Reading a nanobody interface on nuclear transport factor 2, one substitution at a time

The target is nuclear transport factor 2 from Bdelloidea, a member of the protein family that carries Ran into the nucleus. The binder is a nanobody, a single antibody domain that meets its target through three variable loops, CDR1 to CDR3, and sometimes through the framework between them. Residues are numbered sequentially along each chain as shown.

Target sequence: MSDFKAIGKAFIDFYYNKFDTGPRDGVAALYEPVNGMMNFNNSDFAKGAQQIAEKLRSLTFQTISHTVSTMDIQPTYDNCILIVVTGALKADNDPPMQFTETFLLRCINNSWLVINNVFRLILHG

Starting nanobody: EVQLQESGGGLVQAGGSLRLSCAASGSIAGYDIVGWYRQAPGKQREVVAVIINDGMILYVDSVKGRFTISRDNAKNTVYLQMNSLKPEDTAVYYCNVEDVDNPGLNEWGKGTLVTVSS

The predicted pose of the binder on its target:
Amino acid sequence: MSDFKAIGKAFIDFYYNKFDTGPRDGVAALYEPVNGMMNFNNSDFAKGAQQIAEKLRSLTFQTISHTVSTMDIQPTYDNCILIVVTGALKADNDPPMQFTETFLLRCINNSWLVINNVFRLILHG
Amino acid sequence: EVQLQESGGGLVQAGGSLRLSCAASGSIAGYDIVGWYRQAPGKQREVVAVIINDGMILYVDSVKGRFTISRDNAKNTVYLQMNSLKPEDTAVYYCNVEDVDNPGLNEWGKGTLVTVSS
């Protein structure tokens, strides 16, 4: 059994559960506190736990639910874990929307933390 | 596939302690992810604590330092030691085991109620 699969799966379940049950700015604690980066549906990133928490608090929906459809988990040469998620999310009473989200996790002081995150709604127009 | 049954819930005063047990009908040694979750009335089920493989553990921030998850593969049992209980910990507590290489092996218990009085 490969540890990177179990770590990645448990991390994603934990992350989305915490995001969905709230308060969602609490997931900022899962990021590397100084250099962790999050893109939330645009090309600009928040860096560090404070900016990430502020970005998450600025989101206007009241309720959200993530449903994971696919999850790909790979170890990297430098002891990180790359995770790519596709799925659907439901914010408030809106119709479900498809998304993709990429996580790069690094073990720092025996804790797995996000060093890079990129979230995108999948929009076809 | 295993069946899971939680026990050890009940009514306790704030500041008190409880130990939850989750008995499995068969071996849990092959399950990579073992966890405790809870659901308060009118809320979504939330993660409390998770053990990954050989003892890497995650706790939700609200329980860090107060709760301890453990597994005993020889007894096919998962435990949650809950200390310094608060009214906010009131919920039905569920255990879960998962084999990441076999998505059909994701089993949930039926839950045990914990009520923390102020």

Both the structures and the binding outcomes described here come from computation; nothing has been measured in a laboratory.

In the starting model, the nanobody sits mainly on a target helix running from K5 to N17. This surface mixes greasy residues (A6, I7, A10, F11, F14) with charged ones (K5, K9, D13). From CDR1, the binder's I33 rests against K9 and A10, and D32 against M1. From CDR2, I52 lies over A6, I7 and A10, M56 meets W112, L58 meets F14, and N53 hydrogen-bonds to D3. From CDR3, V100 covers K5, A6 and K9, D101 forms a salt bridge with K5, and E98 forms one with K9 while lying near the like-charged D13. The framework joins in: V47 touches F14 and N17, E46 touches T21, and the backbones of R45 and V47 hydrogen-bond to N17.

Each candidate below changes the parent sequence, meaning the best design so far. A candidate becomes the new parent only if it is predicted to bind better.

Would you expect G104S to destabilise the binder–target complex?

Prediction: No, complex stability likely stays the same, and the parent sequence is unchanged. G104 is in CDR3 but has no lasting contact with the target, and S104 makes none either. Serine adds a small polar group, which probably matters little where no target residue is near enough to meet it.

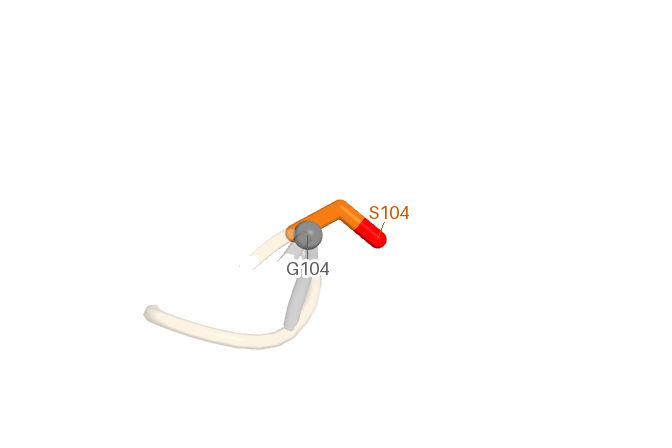
Close-up of G104S, with any old side chain in gray, the new one in orange and target residues in blue; no target residue is close enough to be drawn. These views use one predicted model apiece and draw its polar contacts as dashes; only those that persist from model to model count as bonds in the text.

Claim: the V100T variant and the parent sequence bind the target about equally. True or false?

Prediction: False; the variant is expected to bind worse, so it is set aside. V100, in CDR3, lies against the target's K5, A6 and K9. T100 keeps only the contact with K9. Threonine is close to valine in size but swaps a methyl group for a hydroxyl, so the likely cost is lost greasy contact, notably with A6.

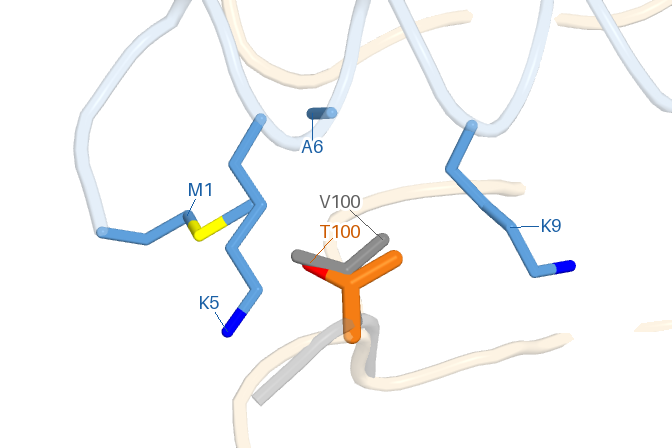
Close-up of V100T, with M1, K5, A6 and K9 of the target drawn.

Could you possibly give me your verdict on V34A: a help, a hindrance, or neither for binding the target?

Prediction: A help; this candidate is predicted to bind better and becomes the new parent sequence. Position 34, in CDR1, has no lasting target contact with either side chain, so any benefit must be indirect. Elsewhere the binder's M56 now reaches A10 and V60 reaches F14, while N53 loses its hydrogen bond to D3. Alanine is smaller than valine and may let neighbouring parts of the binder settle differently, but the contacts do not prove it.

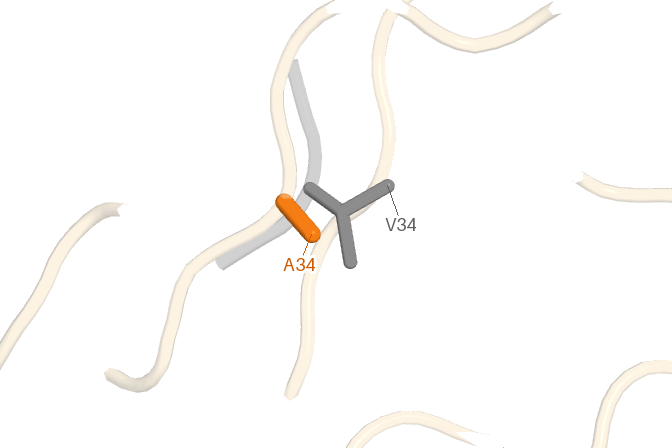
Close-up of V34A; no target residue is close enough to be drawn.

Give me a call on D32S/I33V: keep, cut, or indifferent?

Prediction: Cut; binding is expected to worsen, and V34A remains the parent sequence. Both substitutions are in CDR1. In the parent, D32 rests against the target's A6 but sits near D3, which carries the same negative charge. S32 removes that clash of charges and the A6 contact with it. I33 touches K9 and A10, whereas the shorter V33 touches only A10. The binder's V50 gains F14, which evidently does not make up the difference. Lost contact area is a plausible reason, but the two changes came together and their shares cannot be separated.

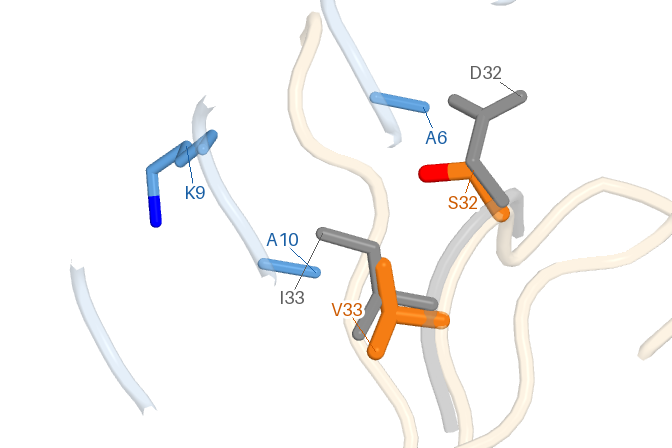
Close-up of D32S/I33V, with A6, K9 and A10 of the target drawn.

I'm curious, and would appreciate your insight, about whether D101S leaves the target bound more firmly than the parent sequence does.

Prediction: No, just as firmly, so the parent sequence stays. D101, in CDR3, forms a salt bridge with the target's K5, and S101 has no lasting contact at all. Losing an ion pair might sound costly. One at a water-exposed edge often adds little, however, because both charges must give up water to pair, and that may be the case here.

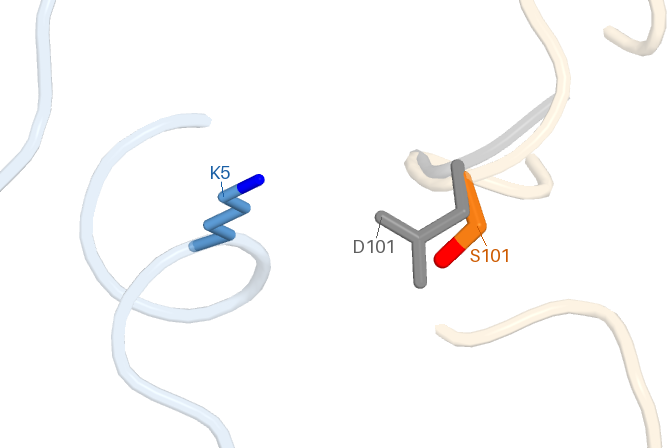
Close-up of D101S, with K5 of the target drawn.

Would you expect Y59P to destabilise the binder–target complex?

Prediction: Yes, the complex is likely destabilised, and the parent sequence is kept. Y59, at the end of CDR2, makes only marginal contact with F14. P59 finds a new neighbour in the target's L30, and the binder's V47 gains K18. Against that, M56 loses I7 and A10, and D101 loses its salt bridge with K5. Proline restricts the backbone, so a shift in the loop that weakens its neighbours' contacts is a reasonable inference.

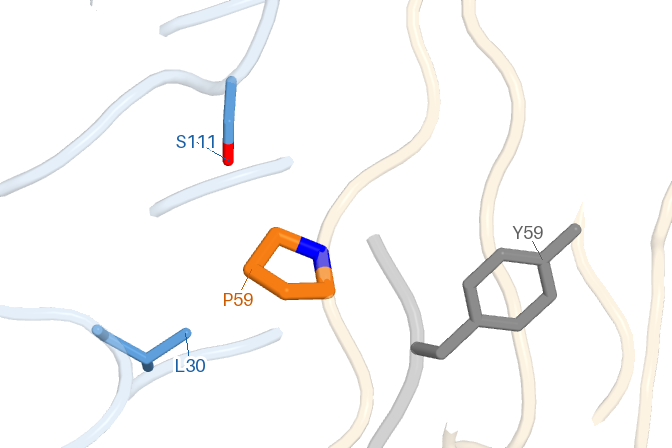
Close-up of Y59P, with the old binder laid onto the new pose and L30 and S111 of the target drawn.

Claim: the V100R variant and the parent sequence bind the target about equally. True or false?

Prediction: False; the variant is predicted to bind far worse, and the parent sequence stands. V100 covers K5, A6 and K9. With R100 the model offers no placement that can be trusted, so no new contacts can be read. Arginine is long and positively charged, and this patch of the target already holds two lysines, so charge repulsion is a likely contributor.

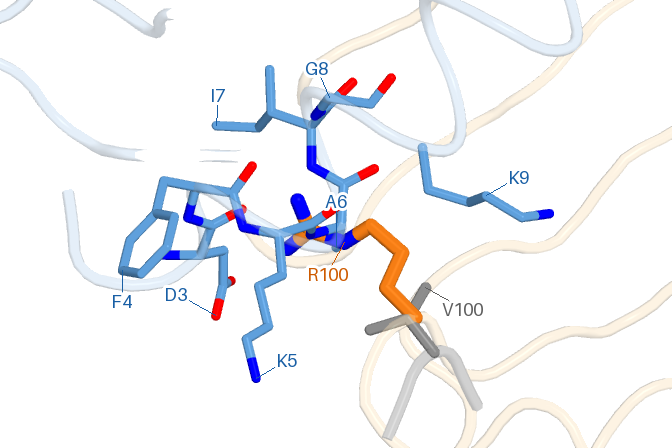
Close-up of V100R, with the variant laid onto the earlier design's pose and D3, F4, K5, A6, I7, G8 and K9 of the target drawn.

Could you possibly give me your verdict on I52H/L58V: a help, a hindrance, or neither for binding the target?

Prediction: A hindrance, and a large one; the parent sequence does not change. Both positions are in CDR2. I52 lies against the target's A6 and I7, and L58 against F14, all greasy neighbours. The variant has no dependable modelled pose. Histidine is more polar than isoleucine and suits such a surface poorly, while valine merely shortens leucine. That makes H52 the likelier culprit, though the pair was never split.

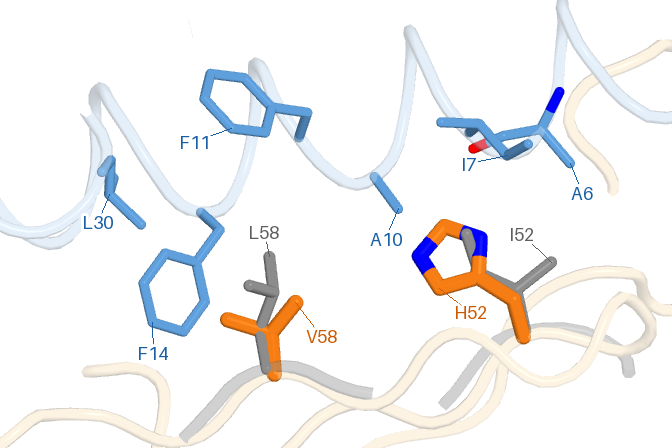
Close-up of I52H/L58V, with the variant laid onto the earlier design's pose and A6, I7, A10, F11, F14 and L30 of the target drawn.

Give me a call on G104A: keep, cut, or indifferent?

Prediction: Indifferent; binding is expected to stay flat, and the parent sequence carries on. As with serine at this position, neither the old residue nor the new one has a lasting target contact. The binder's M56 drops its contact with A10, with no visible effect on the outcome. Adding a single methyl group away from the interface probably gives the target nothing to respond to.

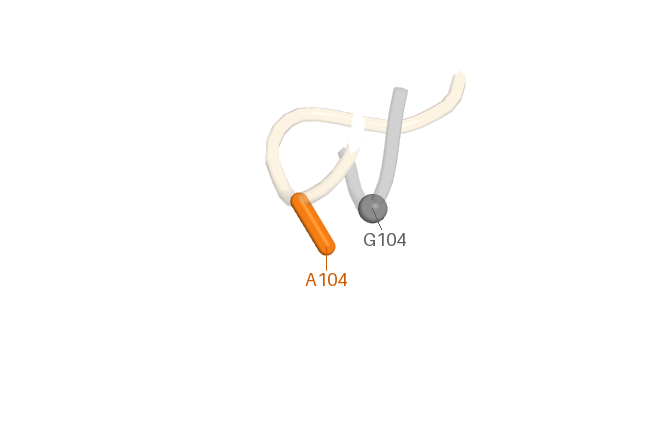
Close-up of G104A; no target residue is close enough to be drawn.

I'm curious, and would appreciate your insight, about whether V100H leaves the target bound more firmly than the parent sequence does.

Prediction: No, just as firmly, so the parent sequence is retained. H100 keeps all of V100's neighbours: K5, A6 and K9. Elsewhere D32 loses A6, M56 loses A10, and D101 loses its salt bridge with K5. Histidine is usually uncharged at neutral pH, and its ring can still cover the patch. That may be why it is tolerated where arginine is not.

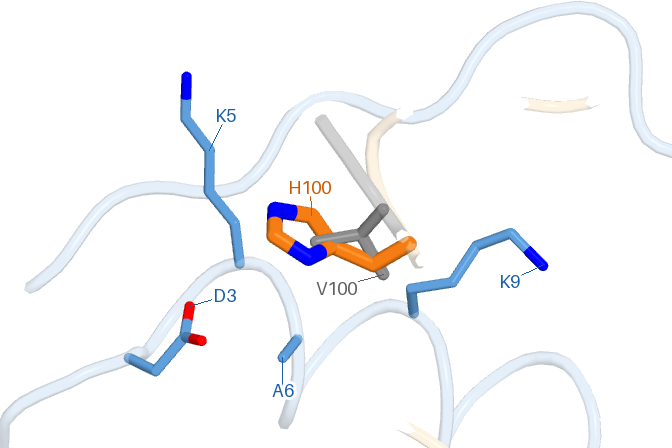
Close-up of V100H, with D3, K5, A6 and K9 of the target drawn.

Would you expect V100G to destabilise the binder–target complex?

Prediction: Yes, the complex is likely destabilised, and by a wide margin; the parent sequence holds. Glycine has no side chain, so the contacts with K5, A6 and K9 all vanish. The binder's I33 picks up A6, while M56 loses A10. The simplest inference is that something must fill the space at position 100, and the gain at I33 is too little to replace it.

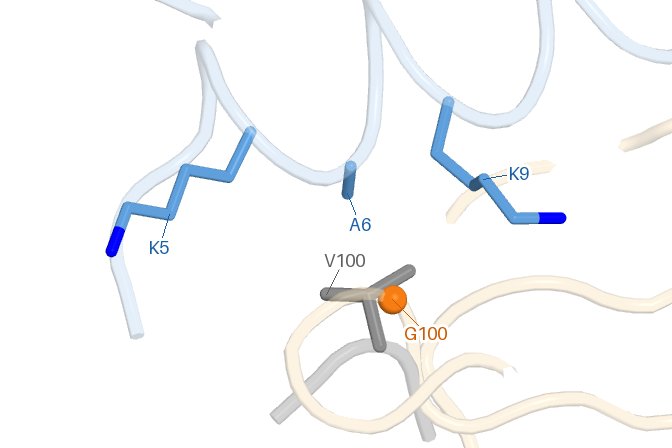
Close-up of V100G, with K5, A6 and K9 of the target drawn.

Claim: the I33L/V100L variant and the parent sequence bind the target about equally. True or false?

Prediction: False; the variant is predicted to bind far worse, and the parent sequence remains. In the parent, I33 touches K9 and A10 while V100 covers K5, A6 and K9. Leucine is just as greasy as the residues it replaces, so polarity cannot be the problem. The difference in side-chain shape, or in size at position 100, may be. With no trustworthy pose and two changes at once, the contacts cannot say which matters.

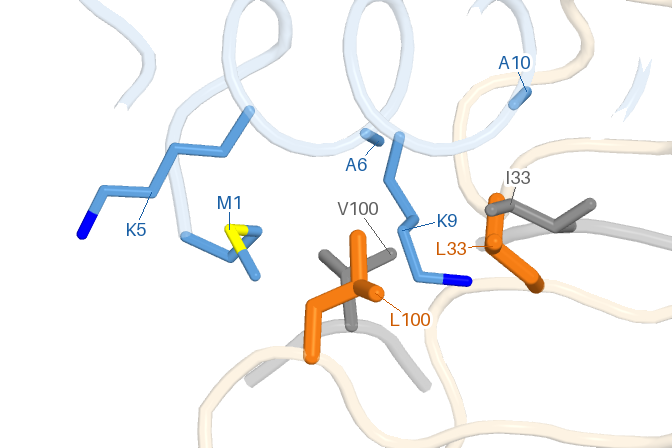
Close-up of I33L/V100L, with M1, K5, A6, K9 and A10 of the target drawn.

Could you possibly give me your verdict on E98K/P103E: a help, a hindrance, or neither for binding the target?

Prediction: A help; binding is expected to improve, and the parent sequence now carries V34A/E98K/P103E. Both positions are in CDR3. E98 pairs with the target's K9 but sits near D13, a like charge. K98 pairs with D13 instead, turning a repulsion into an attraction. Neither P103 nor E103 has a lasting target contact, and D101 loses its salt bridge with K5. The charge reversal at 98 is the visible candidate for the gain, but P103E was never tested apart from it.

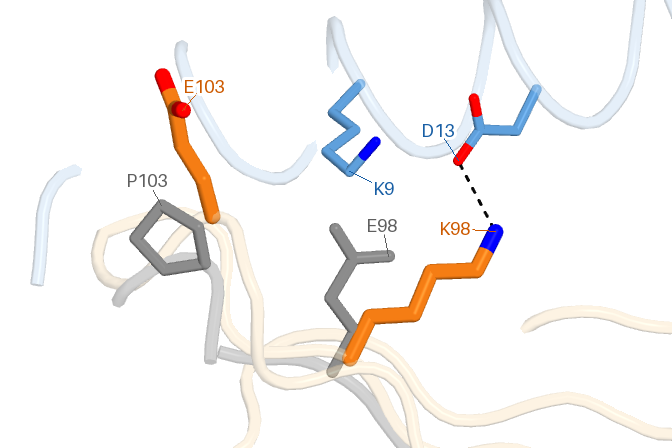
Close-up of E98K/P103E, with K9 and D13 of the target drawn.

Give me a call on I52F: keep, cut, or indifferent?

Prediction: Cut; binding is expected to worsen greatly, and the parent sequence is untouched. I52 rests against A6 and I7, and the model gives no reliable position for F52. Phenylalanine is greasy enough for these neighbours, but it is larger, with a flat, rigid ring. The likely trouble is bulk.

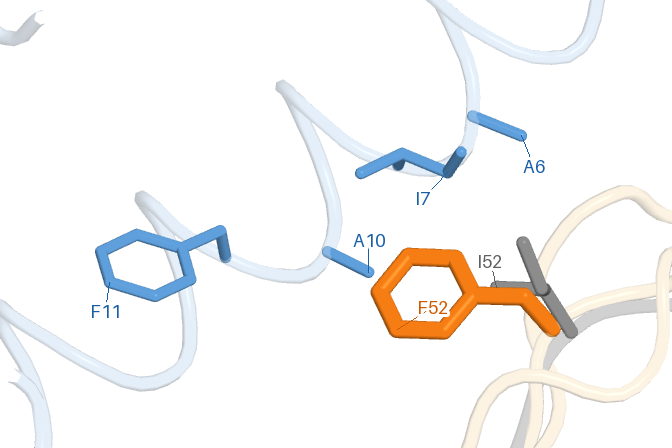
Close-up of I52F, with the variant laid onto the earlier design's pose and A6, I7, A10 and F11 of the target drawn.

I'm curious, and would appreciate your insight, about whether D101F leaves the target bound more firmly than the parent sequence does.

Prediction: No, far less firmly, so the parent sequence continues. D101 now has only a glancing contact with K5, and F101 cannot be placed with confidence. Since serine is tolerated here, losing the aspartate's charge is probably not the cause. The size and greasiness of phenylalanine are the better suspects.

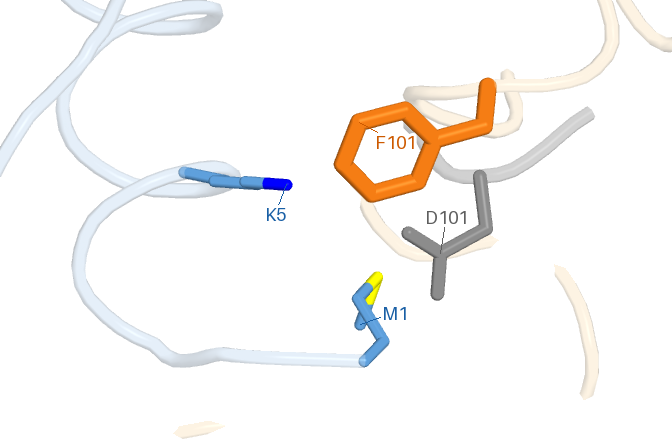
Close-up of D101F, with M1 and K5 of the target drawn.

Would you expect I52V to destabilise the binder–target complex?

Prediction: No, the complex is likely stabilised, and I52V joins the parent sequence. V52 keeps the contacts with A6 and I7 despite being one carbon shorter, and the binder's V50 gains F14. Valine stays greasy while taking less room, which may suit this tight spot. The V50 contact alone is a weak explanation, because it also appeared in D32S/I33V, which fared worse.

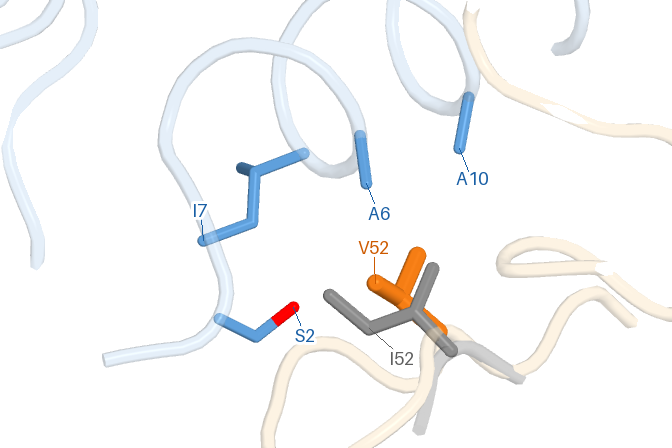
Close-up of I52V, with S2, A6, I7 and A10 of the target drawn.

Claim: the D99A variant and the parent sequence bind the target about equally. True or false?

Prediction: True, about equally, so the parent sequence is not replaced. D99, in CDR3, only grazes K9, and A99 has no lasting contact. Elsewhere I33 loses A6, and the binder's D54 comes near D3, a like charge. Removing a side chain that did so little is probably why little changes.

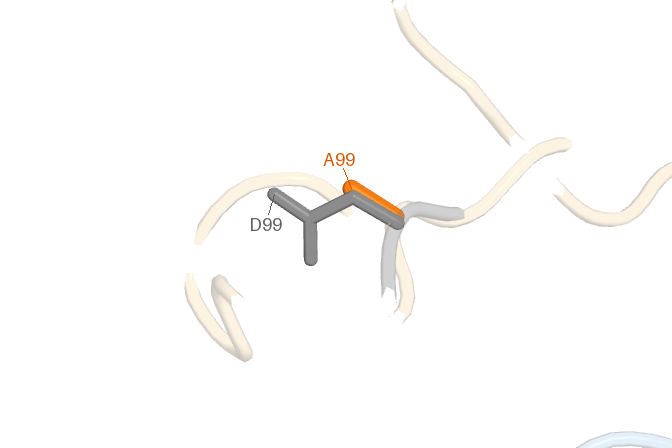
Close-up of D99A; no target residue is close enough to be drawn.

The overall best is therefore the parent sequence carrying V34A/I52V/E98K/P103E. It is predicted to bind far better than the starting nanobody, and its interface is modelled with confidence.

Final nanobody: EVQLQESGGGLVQAGGSLRLSCAASGSIAGYDIAGWYRQAPGKQREVVAVIVNDGMILYVDSVKGRFTISRDNAKNTVYLQMNSLKPEDTAVYYCNVKDVDNEGLNEWGKGTLVTVSS

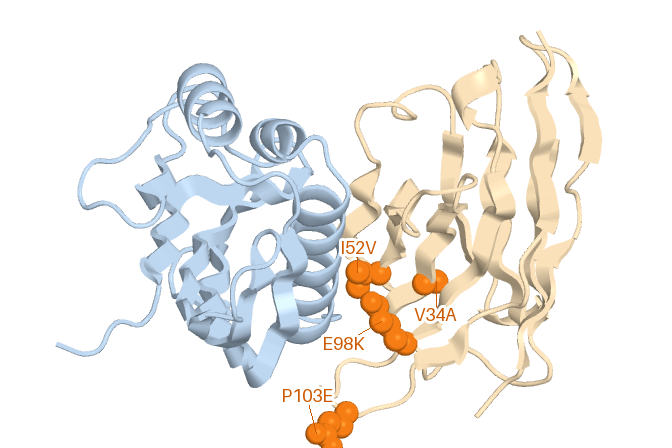
The whole final complex, with the target in pale blue, the binder in pale orange and the side chains that differ from the start as orange spheres.

What does this target want from a binder? The predictions favor a greasy, closely fitted surface over the helix from K5 to N17, with charge placed to suit its neighbours. At position 52, facing A6 and I7, they favor a compact greasy side chain: valine over isoleucine, and not phenylalanine. Histidine also failed there, though alongside L58V. At position 100, over K5, A6 and K9, valine or histidine serves; threonine costs binding, while glycine and arginine cost far more. Leucine is doubtful at 100, having been tried only with I33L.

At position 98, a positive charge facing D13 looks favorable, with the caveat that P103E came with it. Alanine at 34 helps for reasons the contacts leave open. I33 is best left alone, since both pairs that changed it did worse, though neither isolates it. In the final model, V47, V50, M56, L58 and V60 surround the helix's greasy side, F14 above all, while the backbones of R45 and V47 hold N17. None of these was tested alone, so keeping them is caution rather than proof.

Positions 99 and 104 tolerate small changes and offer little to gain. Position 101 accepts serine but not phenylalanine. The things to avoid are extra positive charge beside K5 and K9, bulky rings at 52 or 101, an empty position 100, and proline at 59.